The target is the tRNA(fMet)-specific endonuclease VapC from Lentisphaerota, possibly a single domain of it: MKKIFIDTNILLDVLLKRPEFHQAAAHIWADCESGKAEGCISAISLNNLHFIMARKAGKNHAIESVRIVLNIFEVIPLDDKILRLAAELPHKDFEDAIQLFSAVQSKADCIITRDTSHFPKEYLPVISPTDYLQAL

The starting binder is a nanobody, numbered sequentially along its chain: EVQLVESGGGLVQTGGSLRLSCTASGSISGFFSMGWYRQVPGTQYELVAGILFGEVIYYEDSVKGRFTISRDNAKNTLYLQMNSLKPEDTGMYYCAGRLPATGLKSWGQGTQVTVSS

This is the structural model for those sequences.
Amino acid sequence: MKKIFIDTNILLDVLLKRPEFHQAAAHIWADCESGKAEGCISAISLNNLHFIMARKAGKNHAIESVRIVLNIFEVIPLDDKILRLAAELPHKDFEDAIQLFSAVQSKADCIITRDTSHFPKEYLPVISPTDYLQAL
Amino acid sequence: EVQLVESGGGLVQTGGSLRLSCTASGSISGFFSMGWYRQVPGTQYELVAGILFGEVIYYEDSVKGRFTISRDNAKNTLYLQMNSLKPEDTGMYYCAGRLPATGLKSWGQGTQVTVSS
Repeated sequence: MKKIFIDTNILLDVLLKRPEFHQAAAHIWADCESGKAEGCISAISLNNLHFIMARKAGKNHAIESVRIVLNIFEVIPLDDKILRLAAELPHKDFEDAIQLFSAVQSKADCIITRDTSHFPKEYLPVISPTDYLQAL
Repeated sequence: EVQLVESGGGLVQTGGSLRLSCTASGSISGFFSMGWYRQVPGTQYELVAGILFGEVIYYEDSVKGRFTISRDNAKNTLYLQMNSLKPEDTGMYYCAGRLPATGLKSWGQGTQVTVSS
């Protein structure tokens, strides 16, 4: 079974039904819900997801979204080792750096993200949603 | 709490057809996702077909082209049309839906499908 680390934006693509992106993201979610893939996320992703969902869709939808995600995806704990490694990456979005080192610490097989250029590729494969679906 | 009740199971010969129905006590459009699961005795549940996340339809590889999932929101009913049935399709079939309020799945009681050779 493939263990895949899911970028926060893939979660939001489904929850916000983002045009152009929502169909590919939904198939990745379905693979995780069905058990074809073991999906994992950073603990910081839930905080950021709640913040974004509360602003765009209201607090009730935000907490419902968190509950759904908690029941489909494995949450990788955020510890000081991950934070210290993330803080050492210059010129990186801090959330992206936390996601990177969360994926590494969880021994994920890859990171799934639309923004493949935002993740250094020397740690593990970084794959777009479209490329993930074509390789299956 | 939303209750799900399955019907339409039974005994059928290889090559036959059955239509399963799953009626919800509340609005079916309120589920984040819904699907049909099956369990062969002594095995884990497997997702057979689903209507997931913004109406993306999923089918397990062994049933593609033979099974069709659909829903009728006005009747609060999820359907599974099963054609060209094989003995390996035998099992207990469950309807399940993921409730946004809790993030948990609500399950029906199941309906038995038996395909004889």

The site is a largely helical surface with a hydrophobic patch formed by target Val14, Leu15, Trp29, Ile68 and Ile72. Binder Phe32 in CDR1 and Phe53 in CDR2 cover this patch, while Leu52 and Val56 lie against target Ala26, His27 and Ala30. Target Glu33 receives a hydrogen bond from binder Ser33 and a salt bridge from Arg98, and the CDR3 backbone hydrogen-bonds to target Arg67 and Asn71.

All structures and binding outcomes here are computed predictions, not measurements. Each variant is made from, and compared with, the best design so far, called the parent.

The first edit, Phe53Val, removes a ring that touches target Val14, Trp29, Ala30, Glu33 and Ile72. It is predicted to be neutral, and the parent stays. Valine keeps Trp29 and Ile72 and makes a backbone hydrogen bond to Glu33. The binder shifts, bringing its Phe32 against target Asn71 and Ile72 but losing the bond to target Arg67, so gains and losses plausibly cancel.

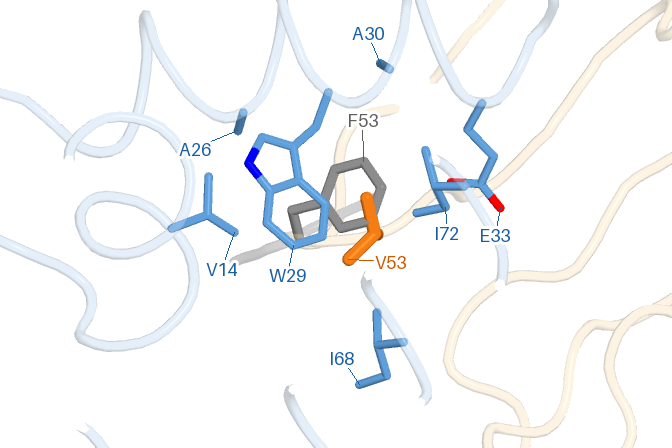
Phe53Val, with the old side chain in gray, the new in orange, and target residues including Trp29, Glu33 and Ile72 in blue. The close-ups each come from a single predicted structure, whose polar contacts are dashed; some don't hold up in repeat predictions, and the text doesn't count them.

Phe53Leu puts a longer aliphatic side chain than valine in place of the same ring on the hydrophobic patch. This variant comes out behind in the prediction. Leucine meets target Val14, Leu15 and Ile68, but neither it nor binder Phe32 now rests on target Trp29. Valine retains that contact, which may explain the difference.

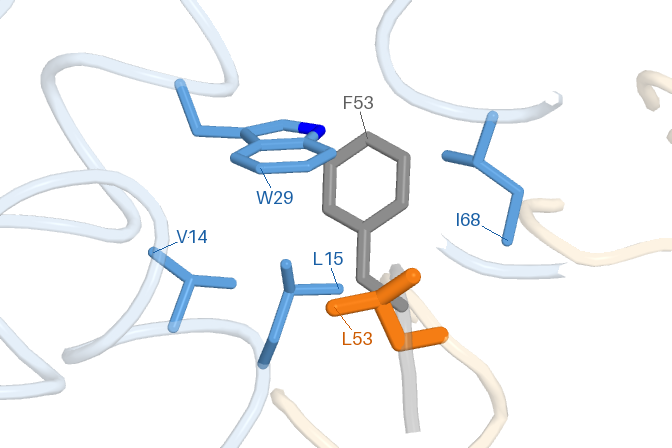
Phe53Leu near target Val14, Leu15, Trp29 and Ile68, with the parent laid onto the new pose.

Leu52Arg and Val56Asp together alter the CDR2 residues that cover target Ala30, Ala26 and His27. Predicted binding is greatly reduced. No reliable pose emerges, so there are no new contacts to read. Burying charges against alanines is probably costly, although the two edits cannot be separated here.

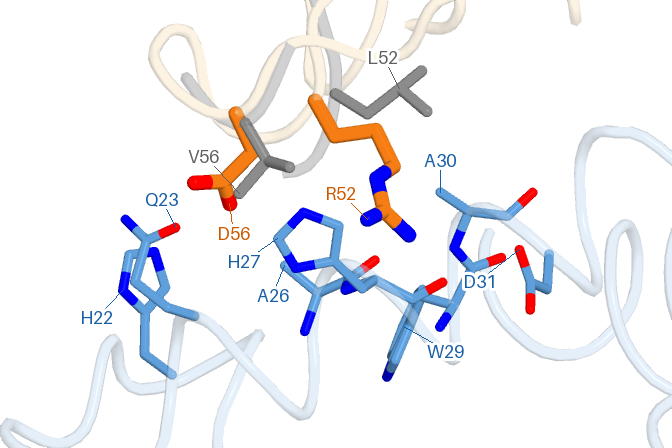
Leu52Arg and Val56Asp laid onto the parent's pose, near target Ala26, His27 and Ala30.

Phe32Trp and Phe53Asn change both rings on the hydrophobic patch, where Phe32 touches target Leu15, Trp29 and Ile68. Predicted binding is essentially unchanged, and the parent is retained. Tryptophan keeps those contacts and adds target Val14, while asparagine hydrogen-bonds to the backbone of target Val14 and Leu15 and also engages Lys17. Binder Glu55 gains a salt bridge to that lysine, but contacts with target His27 and Lys36 are lost. The larger ring and the new polar bonds may together make up for the missing Phe53 ring.

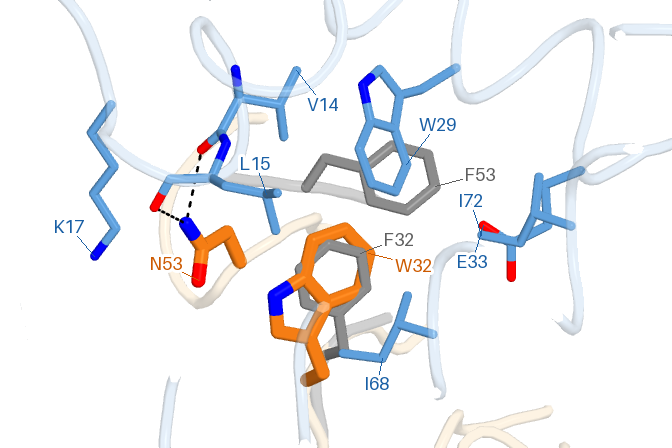
Phe32Trp and Phe53Asn with target Val14, Leu15, Lys17, Trp29 and Ile68.

Gly54Tyr adds a ring to a CDR2 position that only grazes target Lys17. The modelled interface deteriorates. Tyrosine makes no more of Lys17 than glycine does, and binder Val56 loses target His27, although binder Glu60 gains a salt bridge to target Lys36. These contacts do not clearly explain the decline.

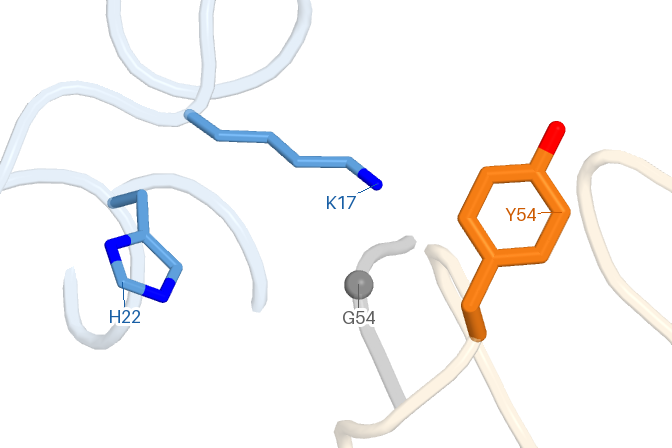
Gly54Tyr beside target Lys17 and His22.

Leu52Asp changes only the leucine that rests on target Ala30. The edit is predicted to be strongly deleterious, and the binder cannot be placed with confidence. A carboxylate gives up water when buried, and an alanine methyl offers nothing in return, so this position probably needs a nonpolar side chain.

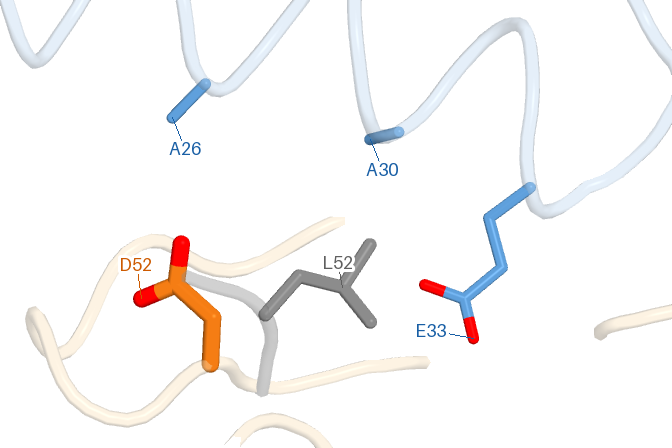
Leu52Asp laid onto the parent's pose, near target Ala26, Ala30 and Glu33.

Pro100Arg and Ala101Lys bring two positive charges to CDR3, where the proline lies against target Glu64 and the alanine backbone bonds to target Arg67. The pair is predicted to be beneficial, and this variant becomes the parent. Lys101 keeps the backbone bond, while Arg100 only brushes target Glu64 and Ile68. Elsewhere, binder Arg98 settles against target Glu33 and binder Tyr58 leaves target Lys36. Attraction toward Glu64, or a loop freed from proline's constraint, could contribute, but neither edit is tested alone.

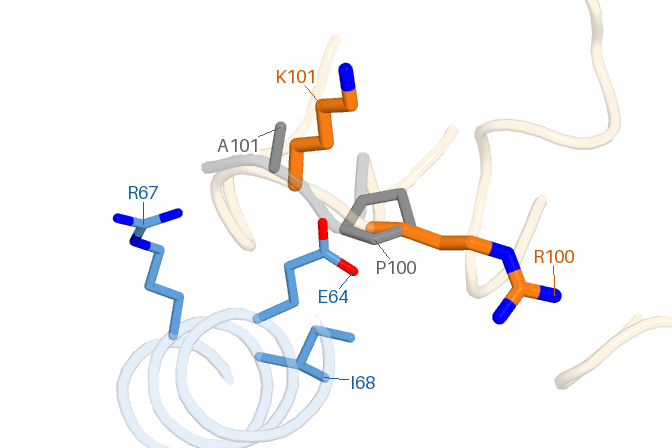
Pro100Arg and Ala101Lys with target Glu64, Arg67 and Ile68.

Lys101Tyr and Lys105Tyr exchange two CDR3 lysines for aromatic rings. The first lysine holds target Arg67 through its backbone, and the second lies just within reach of target Glu33. The variant is far inferior by the score. The backbone bond survives and Tyr105 rests on Glu33, so no lost contact accounts for the drop. Removing two positive charges near target Glu33 and Glu64 is a possible cause.

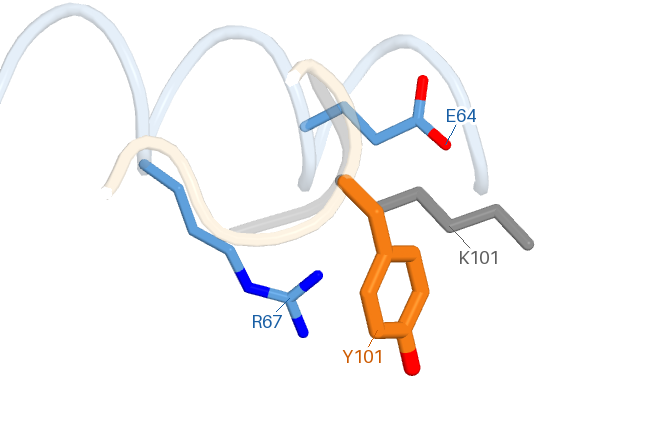
Lys101Tyr near target Glu64 and Arg67.

Glu55Gly strips the side chain from a CDR2 residue that has only glancing contact with target Lys17 and His22. The modelled interface improves, and the edit is carried forward. Glycine makes no lasting contact, and binder Arg98 stops resting on target Asn71, so the contacts do not explain the gain. Glycine may let the loop turn more easily, or the binder may profit from shedding a negative charge.

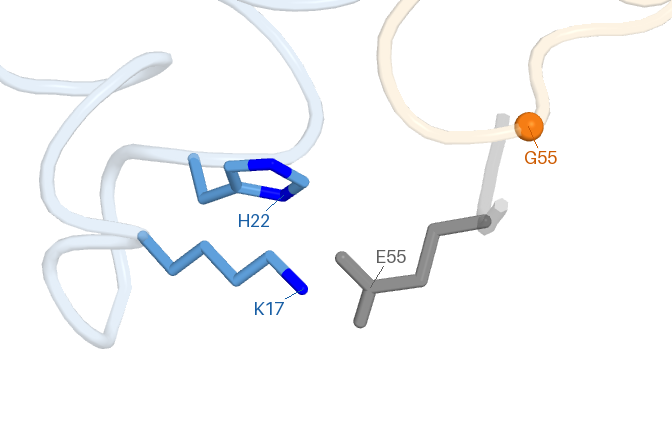
Glu55Gly near target Lys17 and His22.

Ser33Lys puts a long, positive side chain in place of the CDR1 serine that hydrogen-bonds to target Glu33. It comes out far behind in the prediction, with no dependable placement of the binder. Although lysine complements glutamate in charge, there is probably too little room for it where a serine already reaches the carboxylate.

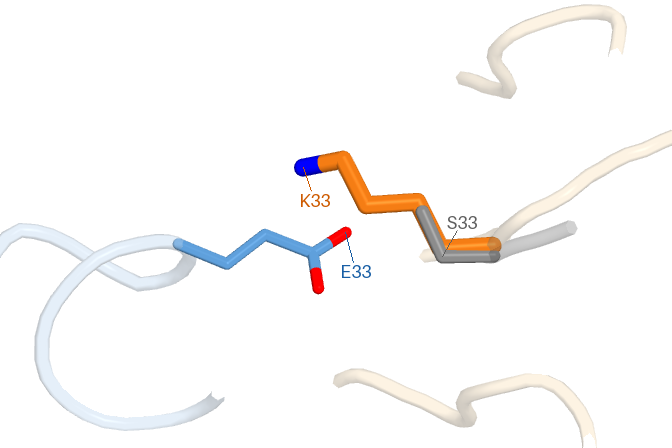
Ser33Lys laid onto the parent's pose, beside target Glu33.

Leu52His and Gly103Gln alter the leucine on target Ala30 and a CDR3 glycine that skims target Arg67, Ile68 and Asn71. Predicted binding is sharply reduced, and the complex is too uncertain to interpret. The result fits a dislike of polar residues at binder position 52, though a side chain at 103 could also crowd the target helix.

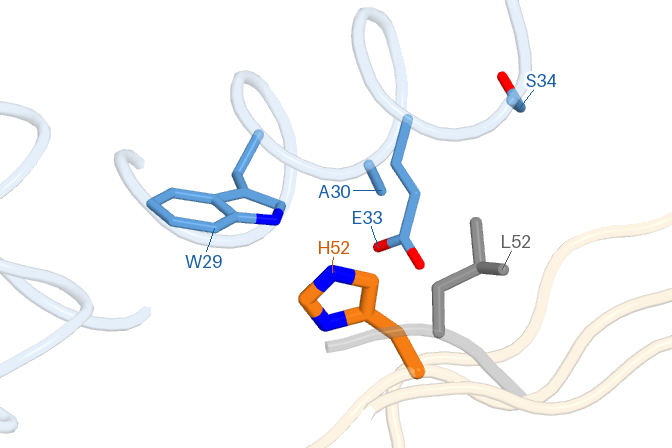
Leu52His laid onto the parent's pose, near target Trp29, Ala30, Glu33 and Ser34.

Phe32Trp returns, this time with Arg100Phe. In the current parent, Phe32 sits on target Ile68, and Arg100 lightly touches target Glu64 and Ile68. The modelled interface deteriorates badly. Both rings find partners, tryptophan on target Ile68, Asn71 and Ile72 and phenylalanine on Glu64 and Ile68. However, the binder shifts, its Arg98 loses the salt bridge to target Glu33, and its Lys101 loses the backbone bond to target Arg67. The extra nonpolar contact appears to be a poor trade for these polar anchors.

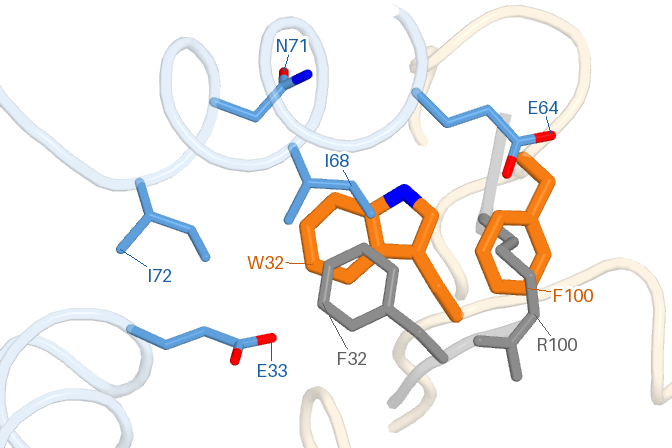
Phe32Trp and Arg100Phe with target Glu33, Glu64, Ile68, Asn71 and Ile72.

Phe32His and Phe53Gln put polar side chains in place of the rings that now cover target Ile68 and target Val14 and Leu15, respectively. The combination is predicted to be deleterious. Histidine meets target Trp29 and Ile68, and glutamine meets Val14 and Trp29. The patch remains covered, but probably at the cost of burying polar groups that, unlike the earlier Asn53, gain no hydrogen bonds to the target.

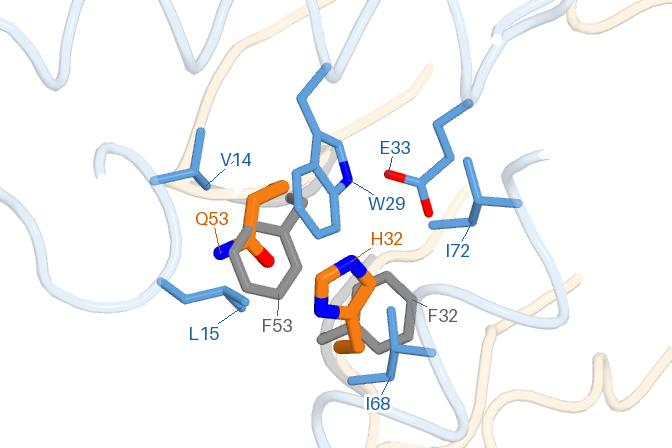
Phe32His and Phe53Gln with target Val14, Leu15, Trp29 and Ile68.

Ser33Pro removes the binder hydroxyl that bonds to target Glu33. This variant is much inferior by the score and yields no trustworthy pose. Proline cannot donate a hydrogen bond and also restricts the backbone. Taken with the lysine result, this suggests that the position suits a small residue that leaves the shape of CDR1 undisturbed.

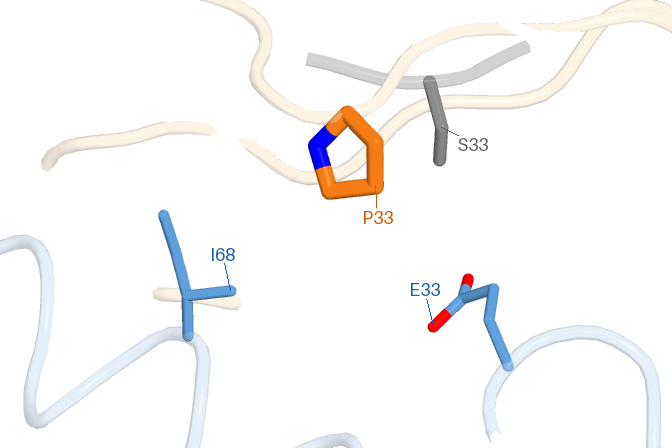
Ser33Pro near target Glu33 and Ile68.

Gly54Asn and Leu104Arg change a CDR2 glycine with no persistent target contact and a CDR3 leucine that grazes target Asn71. Predicted binding is greatly improved, and both edits pass into the parent. Asn54 hydrogen-bonds to the backbone of target Val14 and Leu15, whereas Arg104 stays at the fringe of Asn71. The binder shifts so that its Phe32 gains target Glu64 and Ser65 and its framework Leu47 takes over target Ala30 from Leu52. Binder Ser33 lets go of target Glu33, and binder Phe53 leaves target Val14.

A short amide is well suited to bonding with backbone groups near the end of a helix, which tyrosine at position 54 does not do. That is a plausible source of the gain, but the added charge at 104 and the shift itself may share the credit.

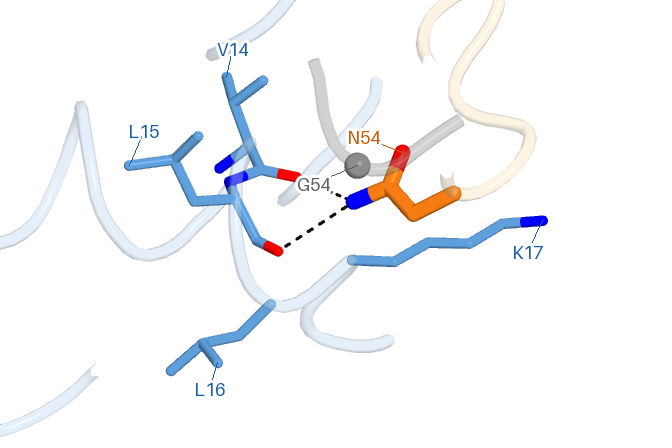
Gly54Asn near target Val14, Leu15, Leu16 and Lys17, with the previous parent laid onto the new pose.

Thr102Val swaps a hydroxyl for a methyl on a CDR3 residue whose backbone bonds to target Asn71. The variant comes out behind in the prediction. That bond remains, but binder Arg100 loses its backbone bond to target Arg67, and binder Phe32 leaves target Glu64 and Ser65. Since the two side chains are nearly the same shape, the hydroxyl may be helping to hold the loop in position.

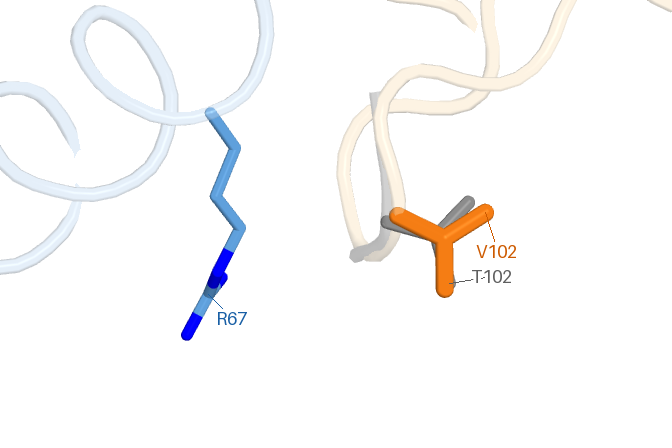
Thr102Val near target Arg67.

Lys101Trp and Gly103His add rings to CDR3, where the lysine backbone bonds to target Arg67 and the glycine passes close to target Arg67, Ile68 and Asn71. The pair is predicted to be strongly deleterious. Tryptophan leans on Arg67 without the backbone bond, and histidine lies against Asn71. Binder Ser33 regains target Glu33, but binder Phe32 trades target Glu64 and Ser65 for Trp29, and binder Val56 loses target Val14. The bulk seems to undo part of the parent's shifted fit, and the lost positive charge may also matter.

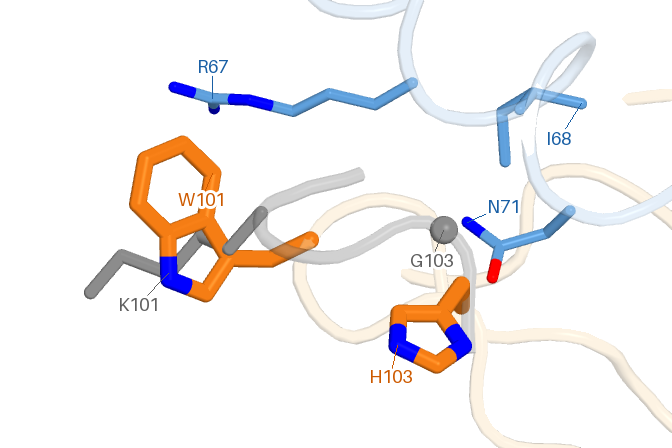
Lys101Trp and Gly103His with target Arg67, Ile68 and Asn71.

Tyr58Leu replaces a CDR2 ring that now lies on target His27 and Ala30. Predicted binding is greatly reduced. Leucine keeps Ala30 and touches target Ala26 instead of His27. Farther away, binder Val56 loses target His22, and target Glu33 loses its salt bridge with binder Lys105 and its close fit against Arg98, though it gains a hydrogen bond from binder Tyr37. The tyrosine at 58 probably helps set the angle at which the whole binder sits.

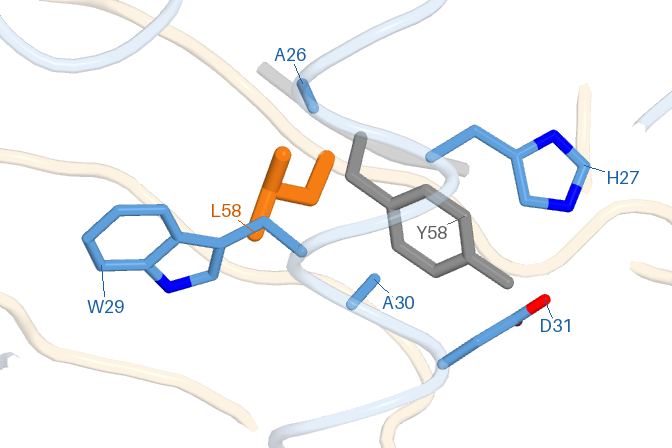
Tyr58Leu with target Ala26, His27, Trp29 and Ala30.

The best design overall carries Gly54Asn, Glu55Gly, Pro100Arg, Ala101Lys and Leu104Arg. It comes out far ahead of the starting binder in the prediction, with a confidently modelled interface.

Its sequence is: EVQLVESGGGLVQTGGSLRLSCTASGSISGFFSMGWYRQVPGTQYELVAGILFNGVIYYEDSVKGRFTISRDNAKNTLYLQMNSLKPEDTGMYYCAGRLRKTGRKSWGQGTQVTVSS

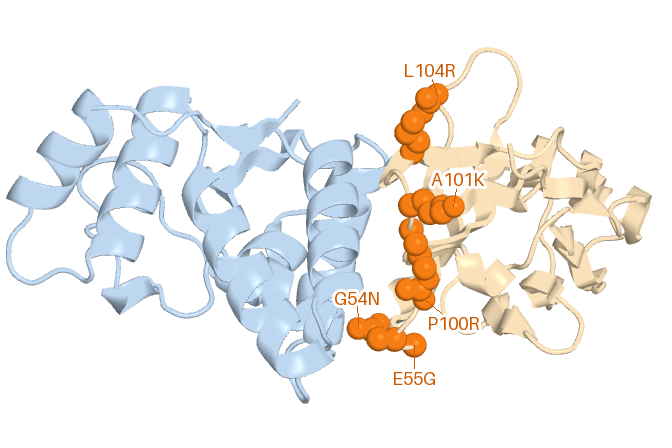
The final complex, with the target in pale blue, the binder in pale orange, and the side chains that differ from the start as orange spheres.

Against this target, the predictions favor a nonpolar core held in place by polar bonds. In the core, an aromatic ring at binder position 32 covers target Leu15, Glu64, Ser65 and Ile68, and another at 58 covers target His27 and Ala30. Binder Val56 fits against target Val14, Lys17 and His22, while framework Tyr37 and Leu47 rest around target Ser34. In the CDR2 turn, the favored pattern is a short amide at 54 that bonds to the backbone of target Val14 and Leu15, followed by glycine at 55.

In CDR3, the predictions favor positive side chains and a backbone free to approach the target. Binder Arg98 and Lys105 pair with target Glu33, binder Arg100 pairs with target Glu64, and the backbone of positions 100 to 102 bonds to target Arg67 and Asn71, with threonine preferred to valine at 102. Framework Glu60 adds a salt bridge to target Lys36.

The predictions disfavor charged or polar replacements for binder Leu52 and lysine or proline in place of Ser33, although both residues lose their original contacts in the final pose. They also weigh against leucine at 53 or 58, tyrosine at 54, polar groups left without hydrogen bonds on the hydrophobic patch, and combinations that exchange the positive charges of CDR3 for bulky rings.